Minibinder variants against the B5 domain of phenylalanine-tRNA ligase

The target was the B5 domain of the phenylalanine-tRNA ligase beta subunit from Streptococcus pyogenes serotype M3.

Target sequence: TEPVEVSTNLDYVNVRLGTELTFADIQRIFNQLGFGLTGDETRFTVAVPRRRWDISIPADLVEEIARIYGYDKLPT

Starting minibinder sequence: EEFFPVPEVLREARIKAREGPDAILNYVVRMFRRLIRMARTHDRSEVRLNVVLYFIAFHIVMREYGIPEEYVRELHRLRSEAREEIRAQ

All structures and effects on binding described here were computed, not measured.

With Val52→Tyr + Leu53→Gln + Arg83→Tyr installed, the first mutant was predicted to be a far poorer binder than the start. On the binder's helix 3, Val52 had rested against target Ala59 and Glu63, and Leu53 against target Arg16. From helix 4, Arg83 had formed a salt bridge with target Asp60 and a hydrogen bond to the backbone of target Asp54. The mutant could not be placed reliably, so there were no new contacts to read, and the loss could not be assigned to any one mutation. The start remained the running best.

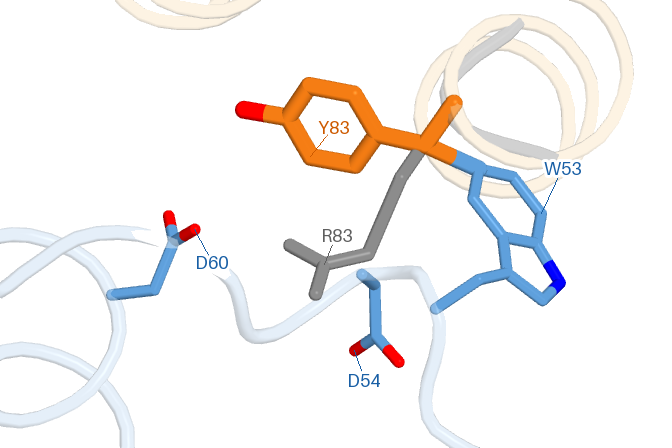
Arg83→Tyr, with the old binder laid onto the new pose, showing the old side chain in gray, the new one in orange and target Trp53, Asp54 and Asp60 in blue. Only one of the repeated predictions is pictured each time, with dashes for its possible hydrogen bonds; the text follows the consensus of the predictions, so the two can differ.

With Phe4→Val + Glu84→Arg + Arg87→Lys in place, predicted binding rose, and this mutant became the running best. Binder position 4 lay in a loop and positions 84 and 87 on helix 4, and none held a persistent contact with the target before or after. The contacts therefore did not explain the gain. A more positive helix 4 may have suited the acidic target surface nearby, but Glu84→Arg was never tried alone.

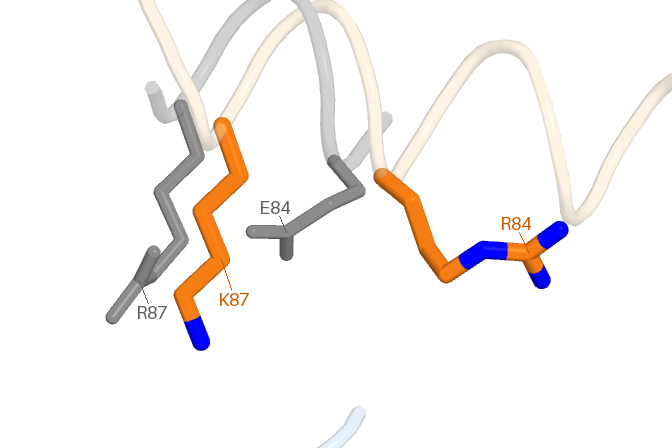
Arg87→Lys and Glu84→Arg on the binder, with no target residue near enough to be drawn.

What Ser45→Asp + Glu64→Arg did to modelled binding was improve it, and both mutations were carried forward. They sat toward opposite ends of helix 3. Binder Ser45 had only grazed target Ile57, whereas Asp45 packed against it. Binder Glu64 had made no lasting contact, and Arg64 just reached target Thr76. Meanwhile, binder Arg83 lost its packing against target Asp54. A closer fit at either end of the helix could have accounted for the improvement.

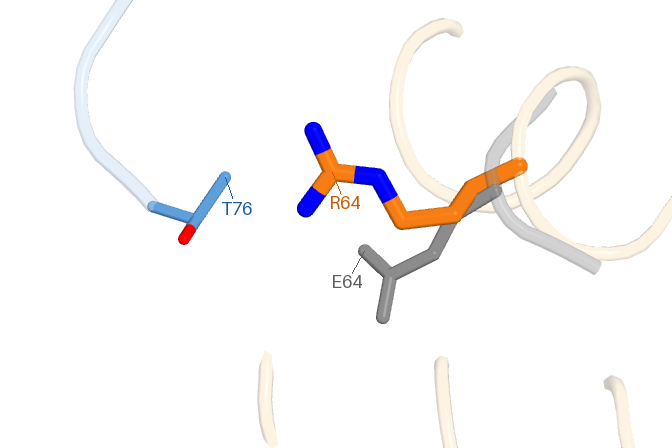
Glu64→Arg on the binder, shown with target Thr76.

Val52→Thr + Met62→Phe + Arg64→Lys, compared with the running best, was predicted to reduce affinity sharply, and it was set aside. No trustworthy arrangement of the complex emerged. Of these helix 3 residues, Met62 had had no regular partner on the target and Arg64 had only brushed target Thr76, while Val52 had been seated on target Ala59 and Glu63. That made position 52 the likeliest source of trouble, although this mutant alone could not establish it.

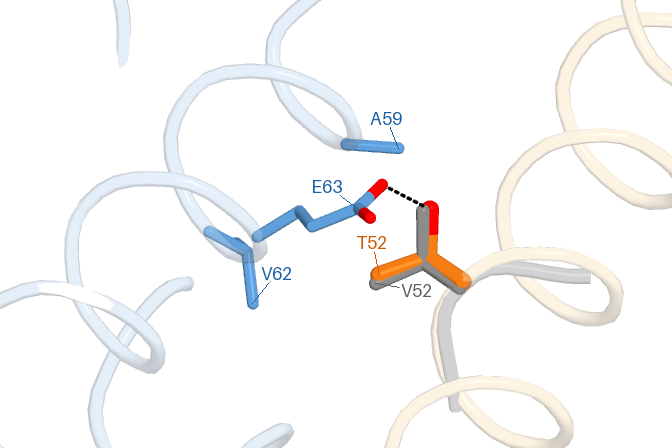
Val52→Thr in the triple mutant, shown with target Ala59, Val62 and Glu63.

Given Val52→Thr alone, binding was expected to be greatly diminished, so the valine stayed. Binder Thr52 still lay against target Glu63 but no longer against Ala59. Farther along the helix, binder Ile56 lost its packing on target Tyr71, while binder Ile60 picked up target Thr76. Threonine has nearly the shape of valine, with a hydroxyl replacing a methyl, so the likely cost was putting a polar group against the nonpolar side chain of target Ala59. This mutation was enough for a large predicted loss without its earlier companions.

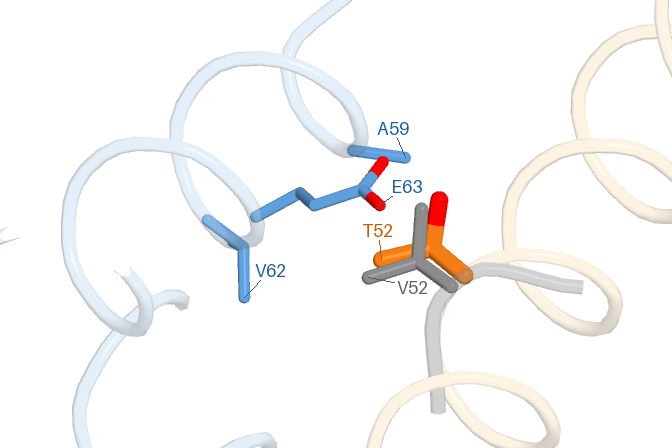
Val52→Thr as a single mutation, shown with target Ala59, Val62 and Glu63.

Arg48→Val was favorable for computed binding and joined the running best. On helix 3, binder Arg48 had leaned on target Ile57 and formed a salt bridge with target Asp60. Valine kept the Ile57 contact and gave up the bridge. Presumably a compact hydrophobic side chain suited the isoleucine better than a long, flexible, charged one. A salt bridge has to repay the cost of ordering and partly dehydrating its partners, and this one may not have done so.

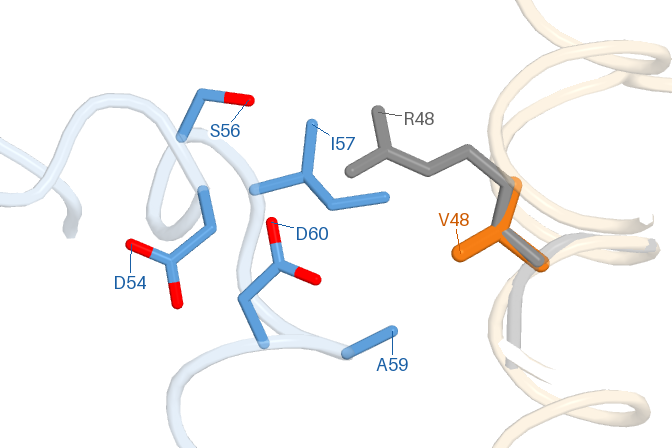
Arg48→Val on the binder, shown with target Asp54, Ser56, Ile57, Ala59 and Asp60.

With Val4→Pro + Pro5→Ser + His59→Arg installed, the design was predicted to be an inferior binder and was not kept. Binder loop positions 4 and 5 had no stable target contact in either form. On helix 3, Arg59 lay against target Tyr71, as His59 had. Binder Phe55 and Arg79 gained packing on target Glu63, and Arg79 also bridged to target Asp60, but binder Ile60 came away from target Tyr71. Poorer packing around that tyrosine may have outweighed the additions, though an indirect effect of moving the loop proline could not be excluded.

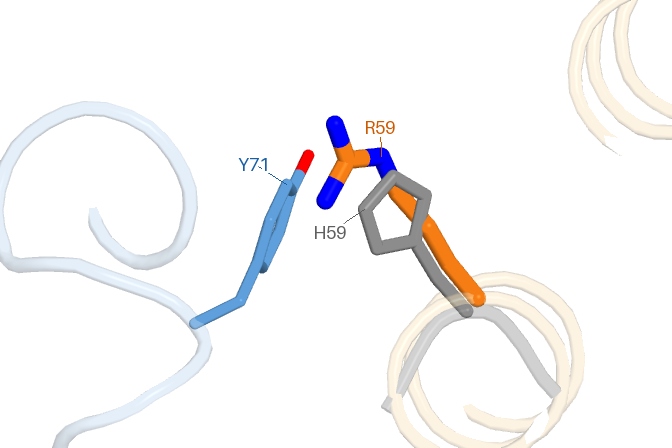
His59→Arg on the binder, shown with target Tyr71.

With Leu10→Glu in place, modelled binding fell, and the leucine was retained. From helix 1, binder Leu10 had packed against target Thr76, which the glutamate scarcely reached. Binder Arg79 gained packing on target Glu63 and binder Lys87 a hydrogen bond to target Ser56, without making up the difference. A charged side chain was probably a poor substitute at this small hydrophobic contact.

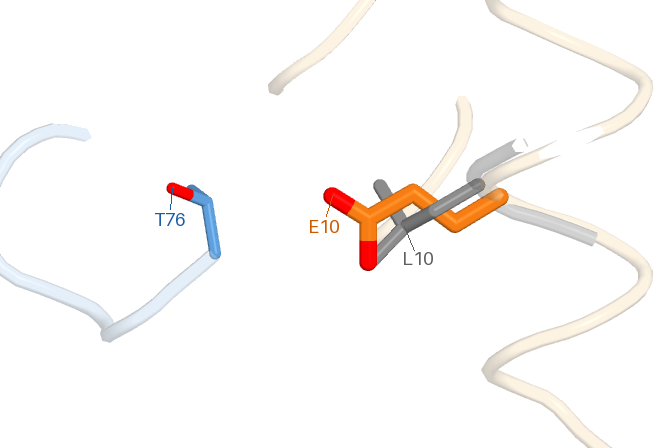
Leu10→Glu on the binder, shown with target Thr76.

What Val52→Asn did to predicted binding, relative to the running best, was reduce it severely, and it was dropped. Where binder Val52 had fitted against target Ala59 and Glu63, the mutant gave no dependable binding geometry to inspect. Asparagine, like threonine, is fairly small and polar, and the two single mutants together suggested that this site needed a nonpolar surface.

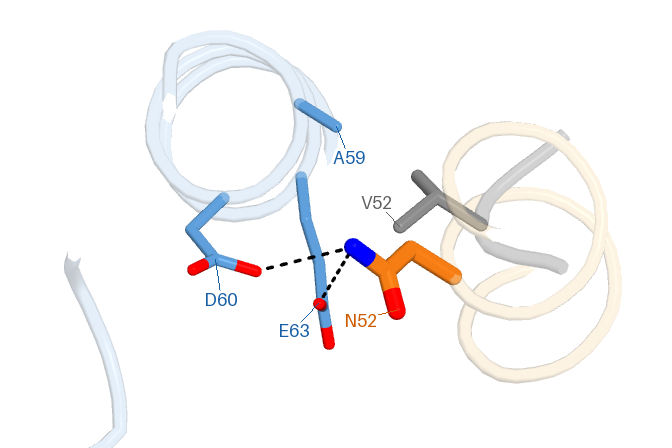
Val52→Asn on the binder, shown with target Ala59, Asp60 and Glu63.

Val48→Asn + Phe55→Val + Arg79→Asn was predicted to lower affinity greatly, leaving the running best unchanged. Binder Asn48 still met target Ile57. Binder Phe55 had lightly touched target Glu63 and Tyr71, and Val55 kept only the touch on Glu63. At binder position 79, the salt bridge to target Glu63 became a hydrogen bond. Elsewhere, binder Leu10, Asp45 and Leu53 lost their packing on target Thr76, Ile57 and Arg16, respectively, while new contacts appeared with target Val62, Asp72 and Leu74. Such scattered changes suggested a shift in how the binder sat, with no single mutation clearly responsible.

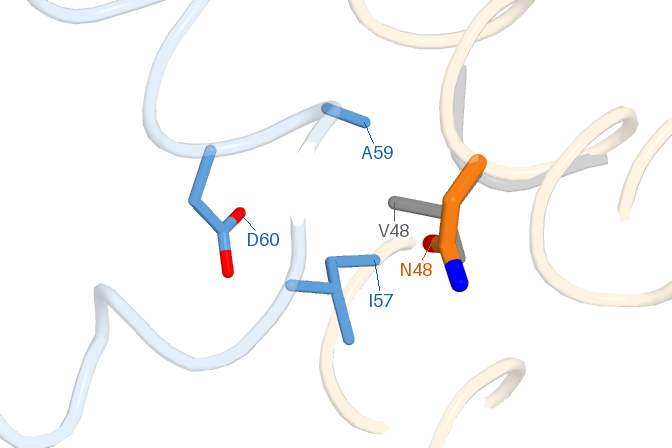
Val48→Asn on the binder, shown with target Ile57, Ala59 and Asp60.

Given Arg79→Thr, binding was expected to be essentially unaltered, and the running best kept its arginine. The salt bridge from helix 4 to target Glu63 disappeared, and Thr79 found no lasting partner. Binder Val48, Ile56 and Lys87 gained contacts with target Ala59, Leu74 and the Asp54 backbone, respectively, while binder Val52, Leu53 and Ile60 lost theirs with target Ala59, Arg16 and Tyr71. Either the bridge contributed little or the rearrangement compensated for it.

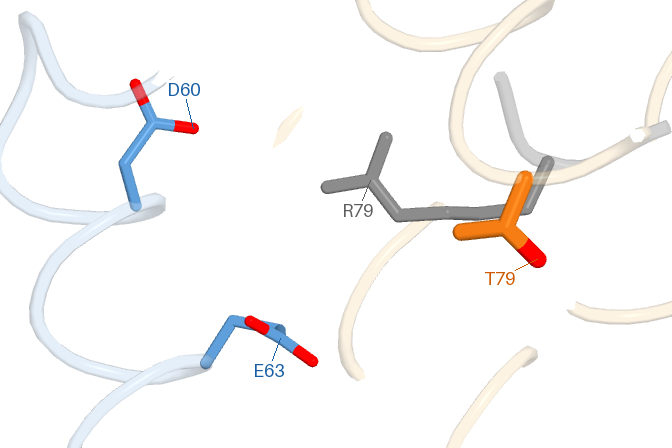
Arg79→Thr on the binder, shown with target Asp60 and Glu63.

Asp45→Ser + Ile56→Gly + Arg83→Val was strongly unfavorable for computed binding and went no further. It removed the side chains that had packed on target Ile57, packed on target Tyr71 and paired with target Asp60, and the mutant's placement was too uncertain to interpret. Glycine could also have destabilized helix 3, but the individual costs could not be separated.

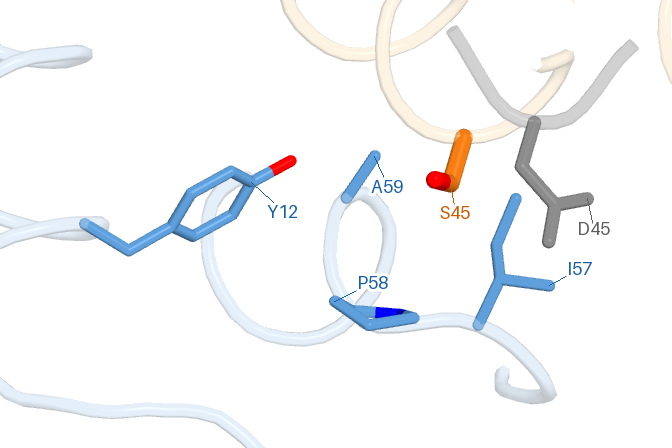
Asp45→Ser on the binder, shown with target Tyr12, Ile57, Pro58 and Ala59.

With Leu49→Met + Arg79→Asp + Arg83→Tyr installed, the binder was predicted to be far inferior, and the running best stood. On helix 3, Met49 kept the leucine's contacts with target Arg16 and Ala59 and added target Tyr12 and Val62. On helix 4, however, Asp79 put a negative charge beside target Glu63, and Tyr83 replaced the salt bridge to target Asp60 with hydrogen bonds to that residue and the target Asp54 backbone. Binder Ile60 also lost target Tyr71. Since threonine had been tolerated at position 79, charge repulsion there or the missing positive charge at 83 seemed more plausible causes than the absence of Arg79 itself.

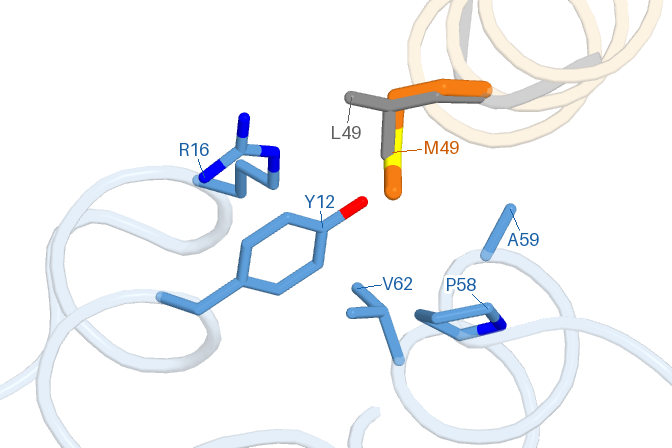
Leu49→Met on the binder, shown with target Tyr12, Arg16, Pro58, Ala59 and Val62.

With Arg83→Lys in place, predicted binding rose markedly, and the mutant became the running best. Binder Arg83 had paired with target Asp60, whereas Lys83 bridged to both Asp60 and Glu63. Its helix 4 neighbors gained as well: Arg79 packed against target Glu63, and Lys87 formed hydrogen bonds to target Ser56 and the Asp54 backbone. The charge was unchanged, so the benefit probably came from geometry, with the smaller ammonium group fitting between the carboxylates.

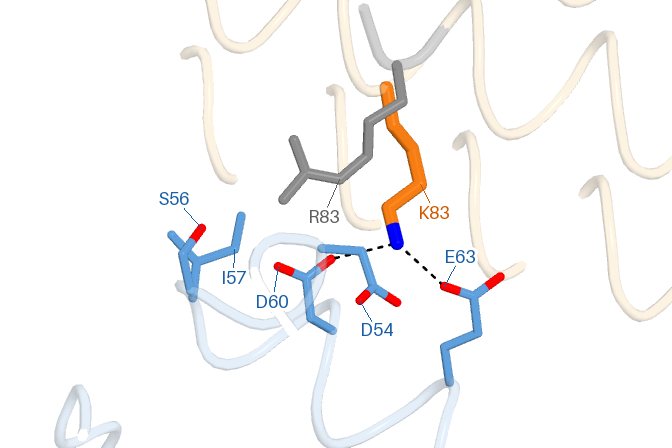
Arg83→Lys on the binder, shown with target Asp54, Ser56, Ile57, Asp60 and Glu63.

That mutant was the best design overall, carrying Phe4→Val + Ser45→Asp + Arg48→Val + Glu64→Arg + Arg83→Lys + Glu84→Arg + Arg87→Lys. It was predicted to bind far better than the start, and its interface was modelled with confidence.

Final sequence: EEFVPVPEVLREARIKAREGPDAILNYVVRMFRRLIRMARTHDRDEVVLNVVLYFIAFHIVMRRYGIPEEYVRELHRLRSEAKREIKAQ

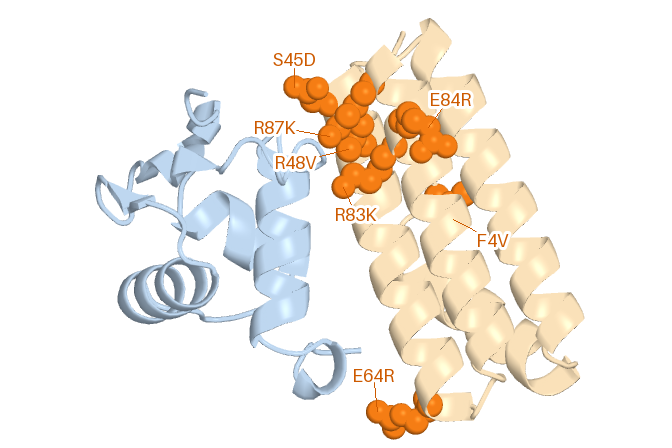
The whole final complex, with the target in pale blue, the binder in pale orange and the side chains that differ from the start as orange spheres.

Taken together, the predictions favored a largely nonpolar face on binder helix 3. Asp45 and Val48 covered target Ile57, Leu49 and Leu53 lay along target Arg16, and Phe55, Ile56, His59 and Ile60 gathered around target Tyr71. The clearest preference was for valine at binder position 52, against target Ala59 and Glu63. Valine was also preferred to arginine at binder position 48, and leucine to glutamate at position 10 on helix 1.

On binder helix 4, the predictions favored positive side chains facing target Asp60 and Glu63, above all lysine at 83. In the final complex binder Lys87 also bridged to target Asp60 and packed on target Ile57, while binder Arg79 had appeared replaceable by threonine when tested. The predictions argued against polar residues at binder position 52 and glutamate at 10. Less certainly, because the evidence came from combined mutations, they also argued against an acid at 79, an uncharged residue at 83 and stripping away the side chains around target Tyr71.